Q: What is the target, and where does the binder sit?

A: It is a RimI-like ribosomal protein S18 acetylase from Actinomycetes. A 63-residue helical minibinder covers a site formed from helix, strand and loop residues. All the structures, gains, losses and neutral effects here are computed estimates, not measurements.

Q: The target sequence is: MLVRNARAEEMARVGDLRVRTYLAQELLEPDSPYVETLRGLGRGDRGEVLVAADGDDVLGTVTLRPHRDDSEVTRSCAEGEVRALAVAPESQGRGVGRLLLHAVRDRAAAAGMRHLVLSTQPAMVAAQRLYESEGFGRLPERDWTVHPGLTLMAYGLLLAPLRPSGGPVR

The starting binder is: EKSLQELRKELVKKFGQNSYVRDILISIYQKGGSVEEQKEVLRKLISKGDNTEELKEEWRKEQ

In silico complex, binder last:
């Protein structure tokens, strides 16, 4: 099982995987205005879409987005944002989510980021447990309110520093 | 000049605090446009709809 960038021809399957996963977890109603947004995330250069694949089978996905100056949750270009984590229902319990988060962490560190940040809904308890088990901690000072009835919970993971510059490894 | 948070509150005030409006707000955030892009979408939804059916129609155009 390997984590890699999604191929262009896989993006429709990635979108369908996200929607199917959210529906199966009752995080999304079939007629929700969020369905098509979720399906299309990561198309059009809004981030790095990663997949966990076993041969041709896509088992899960996650998106790493760089900081934007007007982000609600990230504060500088030293930070990246994790979005759209989904593991296919039939692939749950196999460590796919952990593998995806490890890959995002490594990609962010390789890109020179020092901090991964995300926002999650309070109702997404399983996702919260996964983030915590992988070393993400609460960032309550970065929680933000979508409307009076919904405040998103911020989580962060400090990344190991880039390897000290000891000269080229040859 | 209204902030992004003021526009979010205005949408909720106009159309109610329900799962449909919540999912619209989450969608606008998740698409990840700039603050000005998010404000523009919110202004359109607020200005075009006076009821849930009009909101749904206007949201479909934003997809």
């Amino acid at each position: 099982m390997l984590v890699r960038n999604a191929r262009a021809e896989e993006m429709a399957r990635v979108g369908d995987l996200r929607v199917r996963t959210y529906l199966a977890q009752e995080l999304l109603e079939p007629d929700s205005p969020y369905v098509e947004t979720l399906r299309g995330l990561g198309r059009g250069d809004r981030g790095e879409v990663l997949v966990a694949a076993d041969g041709d089978d896509v088992l899960g996905t996650v998106t790493l987005r760089p900081h934007r100056d007007d982000s609600e949750v990230t504060r500088s270009c030293a930070e990246g944002e994790v979005r759209a984590l989904a593991v296919a229902p039939e692939s749950q319990g196999r460590g796919v989510g952990r593998l995806l988060l490890h890959a995002v962490r490594d990609r962010a560190a390789a890109a020179g980021m020092r901090h991964l940040v995300l926002s999650t809904q309070p109702a997404m308890v399983a996702a919260q447990r996964l983030y915590e088990s992988e070393g993400f901690g609460r960032l309550p000072e970065r929680d933000w309110t979508v409307h009076p009835g919904l405040t998103l919970m911020a989580y962060g993971l400090l990344l190991a520093p880039l390897r000290p510059s000891g000269g080229p490894v040859r | 000049e209204k902030s992004l948070q003021e526009l979010r509150k205005e949408l909720v005030k106009k159309f109610g605090q329900n799962s449909y409006v919540r999912d619209i707000l989450i969608s606008i955030y998740q698409k990840g446009g700039s603050v000005e892009e998010q404000k523009e979408v919110l202004r359109k939804l607020i200005s075009k709809g006076d009821n849930t059916e009009e909101l749904k129609e206007e949201w479909r155009k934003e997809q």

Call the best design so far the template. With the L25G variant, does the binder become less sticky toward the target?

A: Yes, it is predicted to be far less sticky. Binder L25, in helix 2, rests against target V146 and H147, and the variant has no reliable placement. Glycine removes that nonpolar side chain and may also loosen the helix.

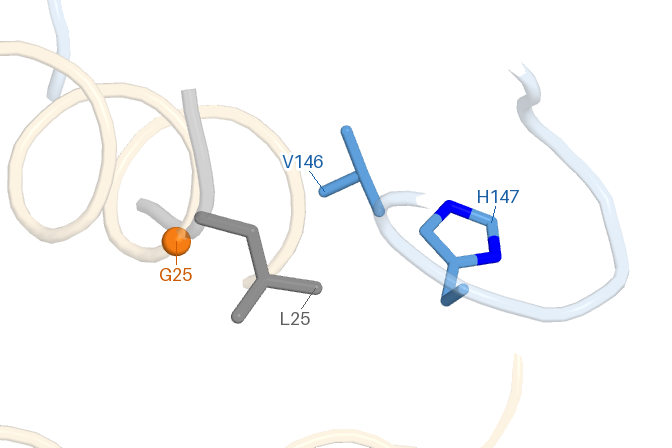
L25G is overlaid on the template pose near target V146 and H147, with the old side chain gray, the new residue orange and target residues blue. In every panel, a dashed line is a polar contact in that particular model; only those that persist from model to model count as bonds in the text.

Q: Does R8Q+W59Y make this a weaker binder?

A: Yes, a much weaker one in the predictions, with no settled pose. Binder R8 forms a salt bridge with target E72 and touches V146, while binder W59 lies against target P33 and hydrogen-bonds to its backbone. The lost charge, the smaller ring or both could be responsible.

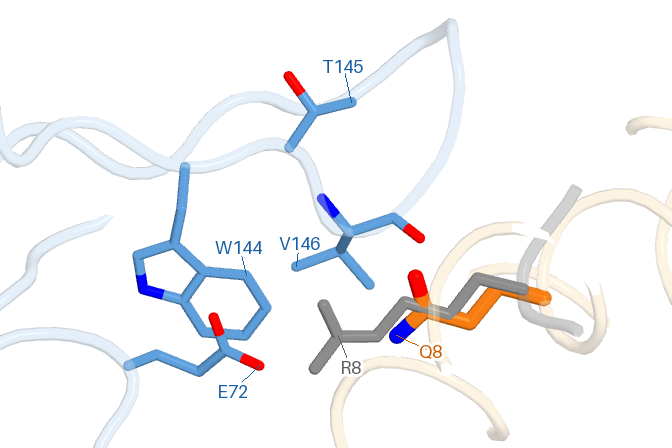
R8Q is shown with target E72, W144, T145 and V146.

Q: True or false: Y20F weakens binding.

A: True, predicted binding falls sharply. Binder Y20 leans on target P33, whereas the variant's position is uncertain. Only a hydroxyl is removed, and that contact does not explain the cost.

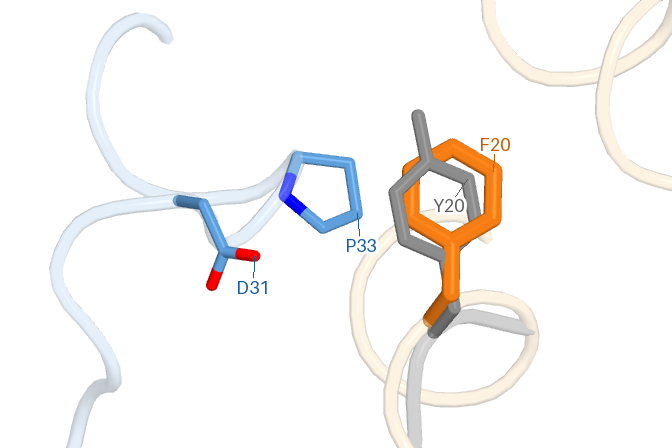
Y20F is overlaid on the template pose near target D31 and P33.

Q: Does E37D make the binder stick better?

A: No, modelled binding gets worse, and no dependable pose emerges. Binder E37, in helix 3, has no consistent target contact, so the interface offers no explanation. Aspartate may simply suit the helix less.

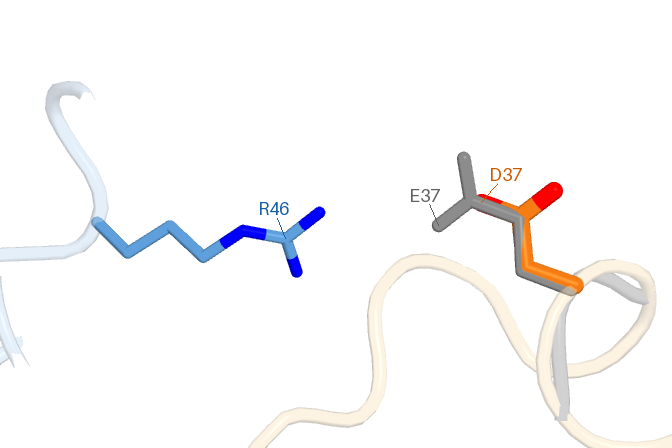
E37D is overlaid on the template pose near target R46.

Q: How does D23H look for binding?

A: Poor; predicted binding deteriorates. Binder D23, in helix 2, hydrogen-bonds to target S32 and nestles against P33 and Y34. With histidine the docking is uncertain, perhaps because a ring fits badly where a small acceptor sat.

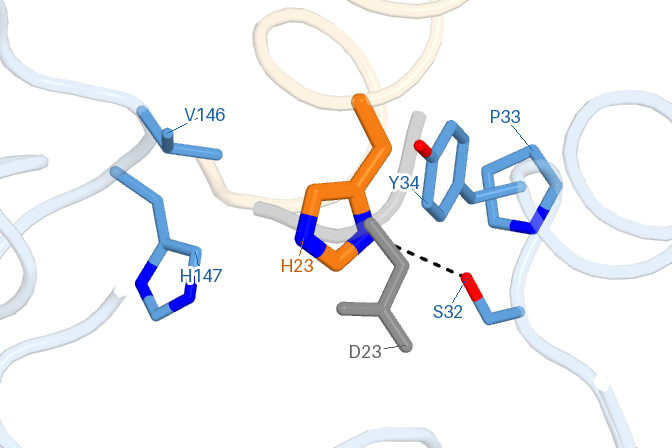
D23H is shown with target S32, P33 and Y34.

Q: With R8E, does the binder become less sticky?

A: Yes, far less by prediction, and it lacks a clear pose. An acid replaces the helix 1 arginine that pairs with target E72, plausibly turning attraction into repulsion.

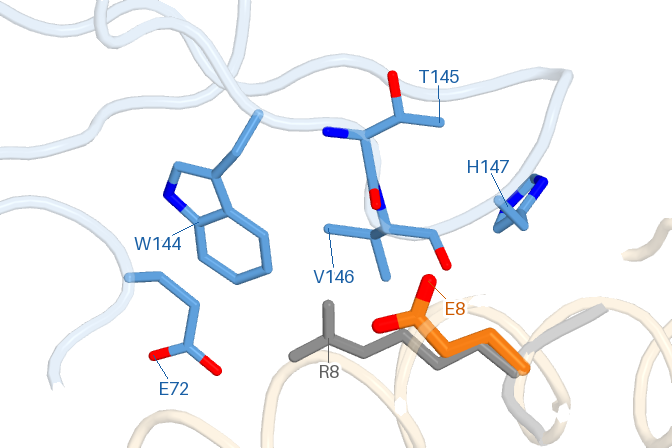
R8E is overlaid on the template pose near target E72 and V146.

Q: Does R8W+Y20F make it a weaker binder?

A: Yes, it is predicted to be weaker, though the drop is milder than with Y20F alone. Tryptophan cannot form the salt bridge to target E72. Without a trustworthy pose, the fate of the contact with target P33 and the reason for the milder drop are unclear.

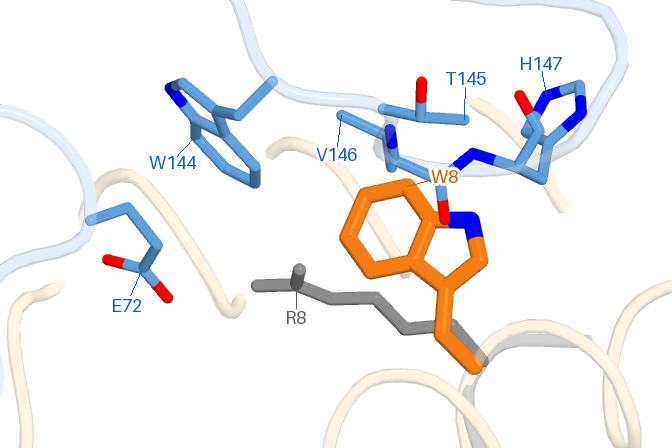
R8W is overlaid on the template pose near target E72, W144 and V146.

Q: True or false: R22V weakens binding.

A: True, computed binding is much weaker. Binder R22 reaches from helix 2 to target L150, while the variant cannot be placed reliably. Valine may be too short, and its branching suits helices poorly.

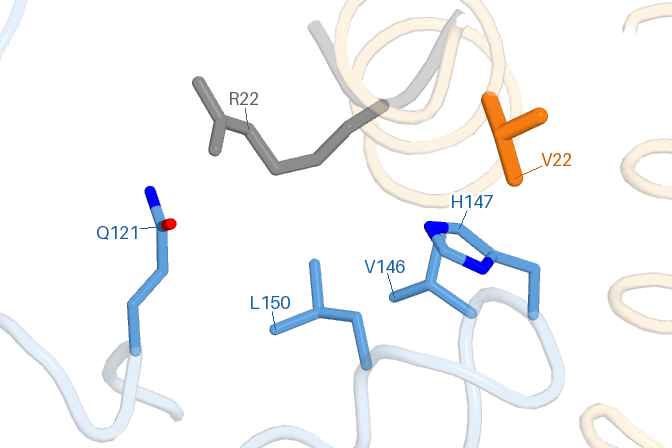
R22V is overlaid on the template pose near target H147 and L150.

Q: Does S27A make the binder stick better?

A: Yes, it greatly improves predicted binding, and this variant becomes the template. Binder S27 touches target T37, while A27 touches both T37 and Y34. Alanine probably suits this snug spot and steadies helix 2. The gain comes even though binder I26 loses contact with target L152 and binder K31 eases off target T37.

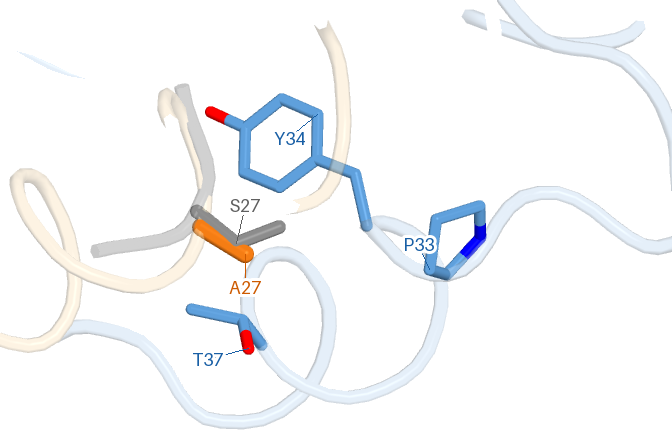
S27A is shown with target P33, Y34 and T37.

Q: How does K31M+G33Y look for binding?

A: Unremarkable, with predicted binding about unchanged, so the template stays. Binder M31 settles against target T37, which K31 only grazes. Binder Y33 merely brushes target R68 and D70, giving up glycine's backbone hydrogen bond to D70. Binder G32 gains a backbone hydrogen bond to target R68, while binder Q30 loses its bond to target R83. These trades may cancel.

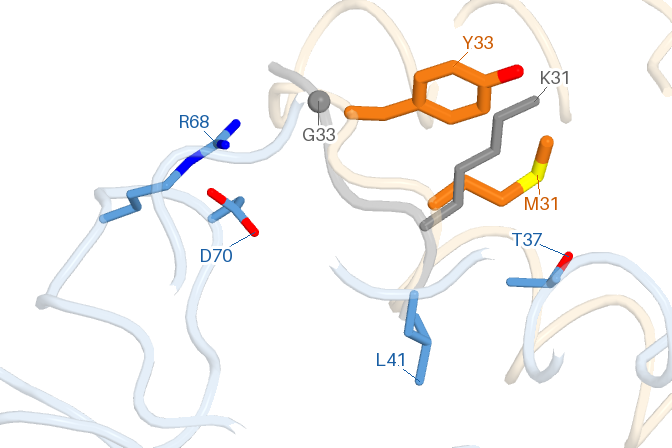
K31M+G33Y is shown with target T37, L41, R68 and D70.

Q: With L4R, does the binder become less sticky?

A: Yes, it is expected to be far less sticky, and its docking is unresolved. Binder L4 makes no lasting target contact, so no lost contact explains this. Leucine may help hold helix 1 in place.

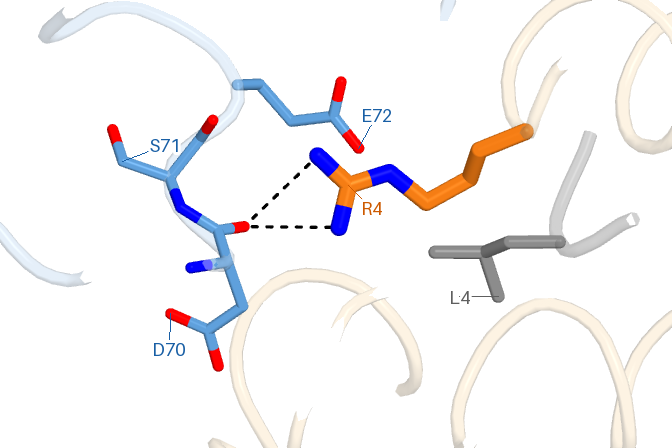
L4R is shown with target D70, S71 and E72.

Q: Does Y20N make it a weaker binder?

A: Not weaker; it is predicted to be stronger, in fact, and joins S27A in the template. Binder N20 rests on target P33 just as tyrosine does, so the contacts leave the gain unexplained. Asparagine and tyrosine both carry a polar group that phenylalanine lacks, which may matter here.

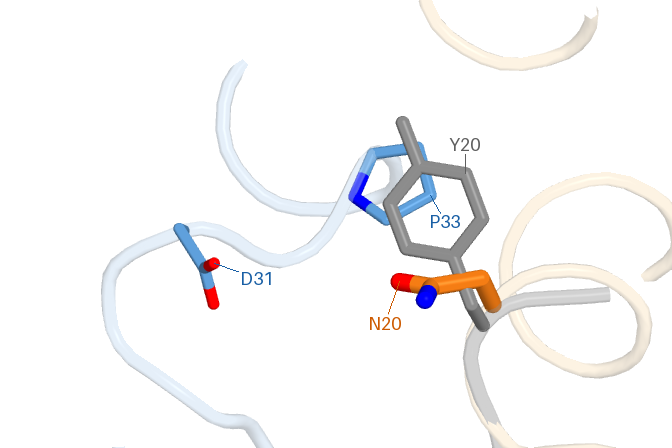
Y20N is shown with target D31 and P33.

Q: True or false: R8Y+Q30F weakens binding.

A: True, modelled binding is far weaker. Binder Y8 keeps arginine's contact with target W144 and adds V146, but loses the E72 salt bridge. Binder F30 keeps glutamine's contact with target Y34 and backbone hydrogen bond to R83, adding S119 and L152. Binder Q17 also meets target P148, while binder Y29 loses its hydrogen bond to the target E72 backbone. Extra packing apparently cannot replace those polar links, though neither mutation can be blamed alone.

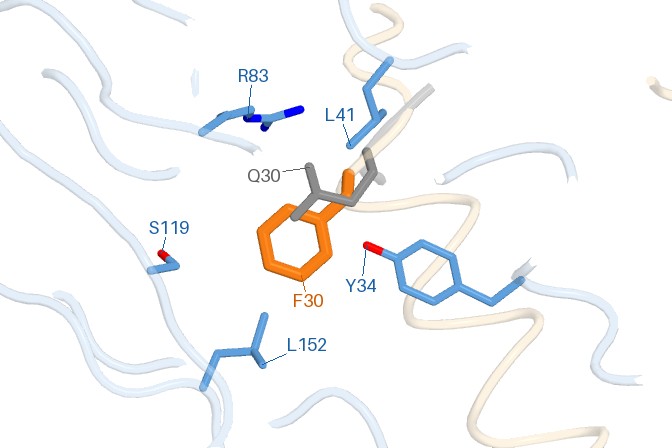
Q30F is shown with target Y34, R83, S119 and L152.

Q: Does Q30S make the binder stick better?

A: No, predicted binding is much worse, with no convincing pose. Binder Q30 lies against target Y34 and makes a backbone hydrogen bond with R83. Serine is probably too short to fill that space.

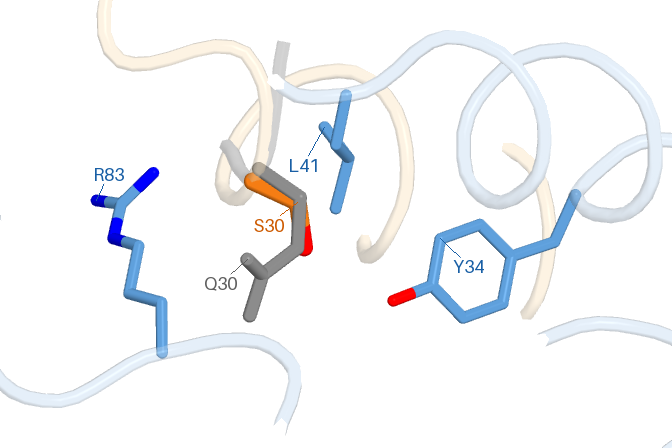
Q30S is overlaid on the template pose near target Y34, L41 and R83.

Q: How does R22H look for binding?

A: Poor; computed binding deteriorates sharply. In this template binder R22 spans target H147 and L150, and the variant has no secure placement. Like valine, histidine may lack the necessary reach.

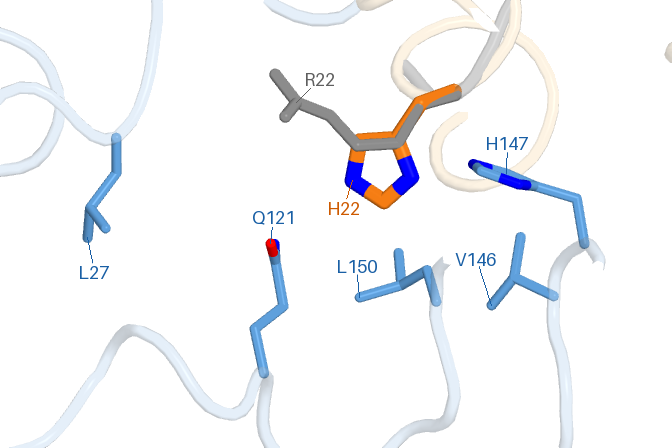
R22H is overlaid on the template pose near target H147 and L150.

Q: With Q17A+N20Y, does the binder become less sticky?

A: No, it is predicted to be stickier, and both mutations enter the template. Binder Q17, in a loop, presses on target H147, whereas A17 only skims H147 and P148. The restored Y20 keeps the contact with target P33. Binder V12 now touches target P148, binder N18 gains a backbone hydrogen bond with target H147, and binder Y29 hydrogen-bonds to target R83. A smaller loop residue may let its neighbors settle closer, though the mutations arrive together.

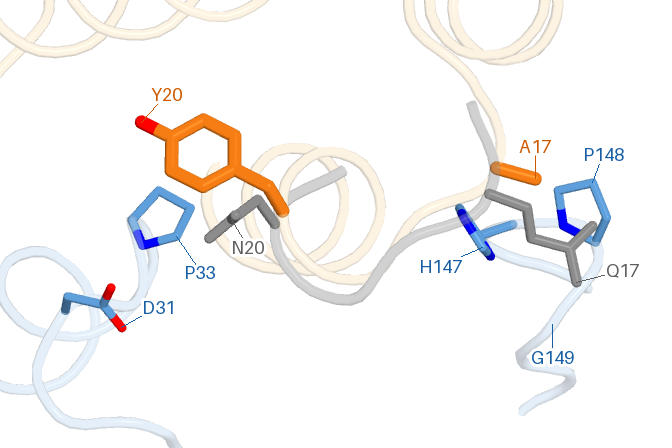
Q17A+N20Y is shown with target P33, H147 and P148.

Q: Does L4R make this template a weaker binder?

A: Yes, far weaker by prediction, again without a reliable pose. Binder L4 only grazes target E72. Arginine brings no benefit despite that nearby acid, consistent with a structural role for leucine.

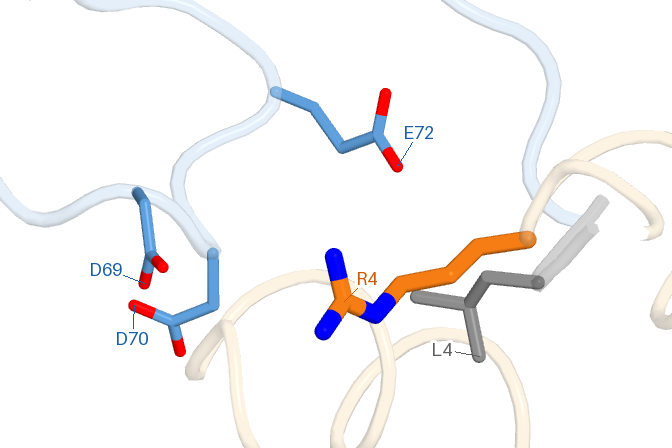
L4R is overlaid on the template pose near target D69, D70 and E72.

Q: True or false: L4R+R22H weakens binding.

A: True, expected binding drops steeply, and the placement is uncertain. The binder gives up both the leucine beside target E72 and the arginine lying across target H147 and L150. Both changes may contribute.

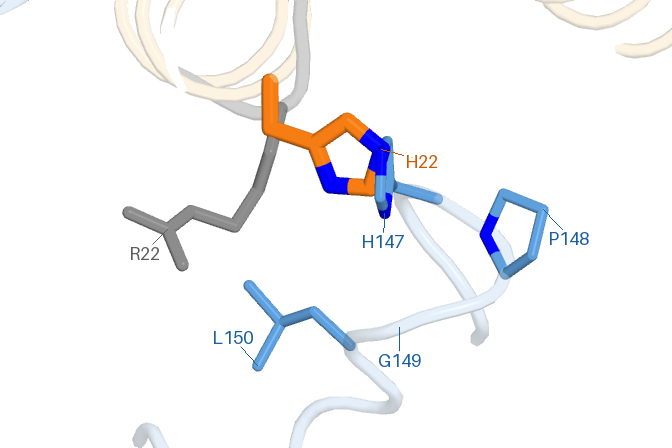
R22H is overlaid on the template pose near target H147, P148 and L150.

Q: Does R22H alone make this template stick better?

A: No, predicted binding worsens. Binder H22 keeps target L150 but loses H147, again suggesting too little reach. Binder N18 loses its hydrogen bond to target H147, and binder Y29 its packing against target R83. Binder V12 shifts from target P148 to H147. New links from binder K9 to target P148 and binder Q30 to target Y34 apparently do not compensate.

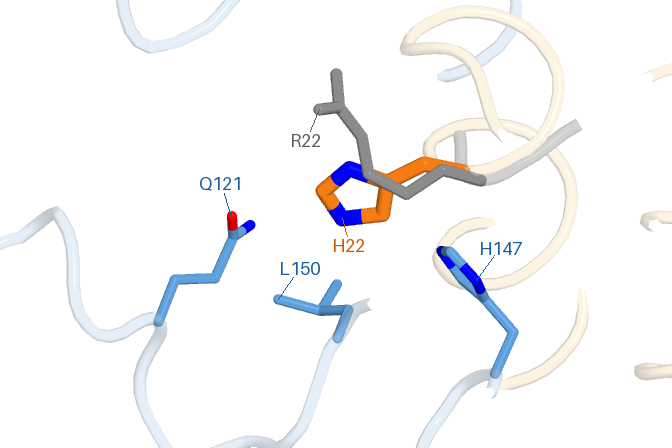
R22H is shown with target Q121, H147 and L150.

Q: Which design comes out best overall?

A: The starting binder with Q17A+S27A, since position 20 is back to tyrosine. Its predicted binding is far better than the start's, and its interface is modelled with confidence.

Its sequence is: EKSLQELRKELVKKFGANSYVRDILIAIYQKGGSVEEQKEVLRKLISKGDNTEELKEEWRKEQ

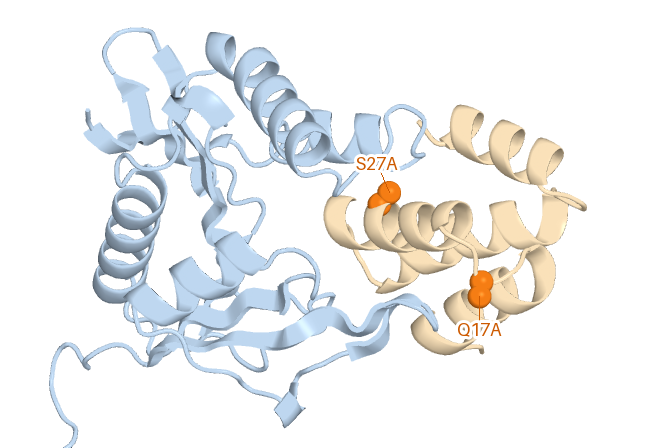
The final complex has the target in pale blue, the binder in pale orange and the Q17A+S27A side chains as orange spheres.

Q: What does this target want from a binder?

A: The predictions favor an interface carried by helix 2. There, binder D23 offers a small hydrogen-bond acceptor to target S32, and compact A27 fits against target Y34 and T37. Nonpolar L25 covers target V146 and H147, while long R22 spans target H147 and L150. Binder Q30 supplies length beside target Y34, and position 20 suits tyrosine or asparagine against target P33. Binder I26 and Y29 also contribute contacts, though no variant tests them.

Outside that helix, the predictions favor positively charged R8 opposite target E72, leucine at binder position 4 and probably a small residue at 17. Binder W59 meets target P33, but its mutation is never isolated.

They disfavor removing the charge at binder position 8, shortening 22, 25 or 30, and placing histidine at 23 or phenylalanine at 20. Added contacts do not ensure better predicted binding, and mutations with little direct target contact, such as L4R and E37D, can still be costly.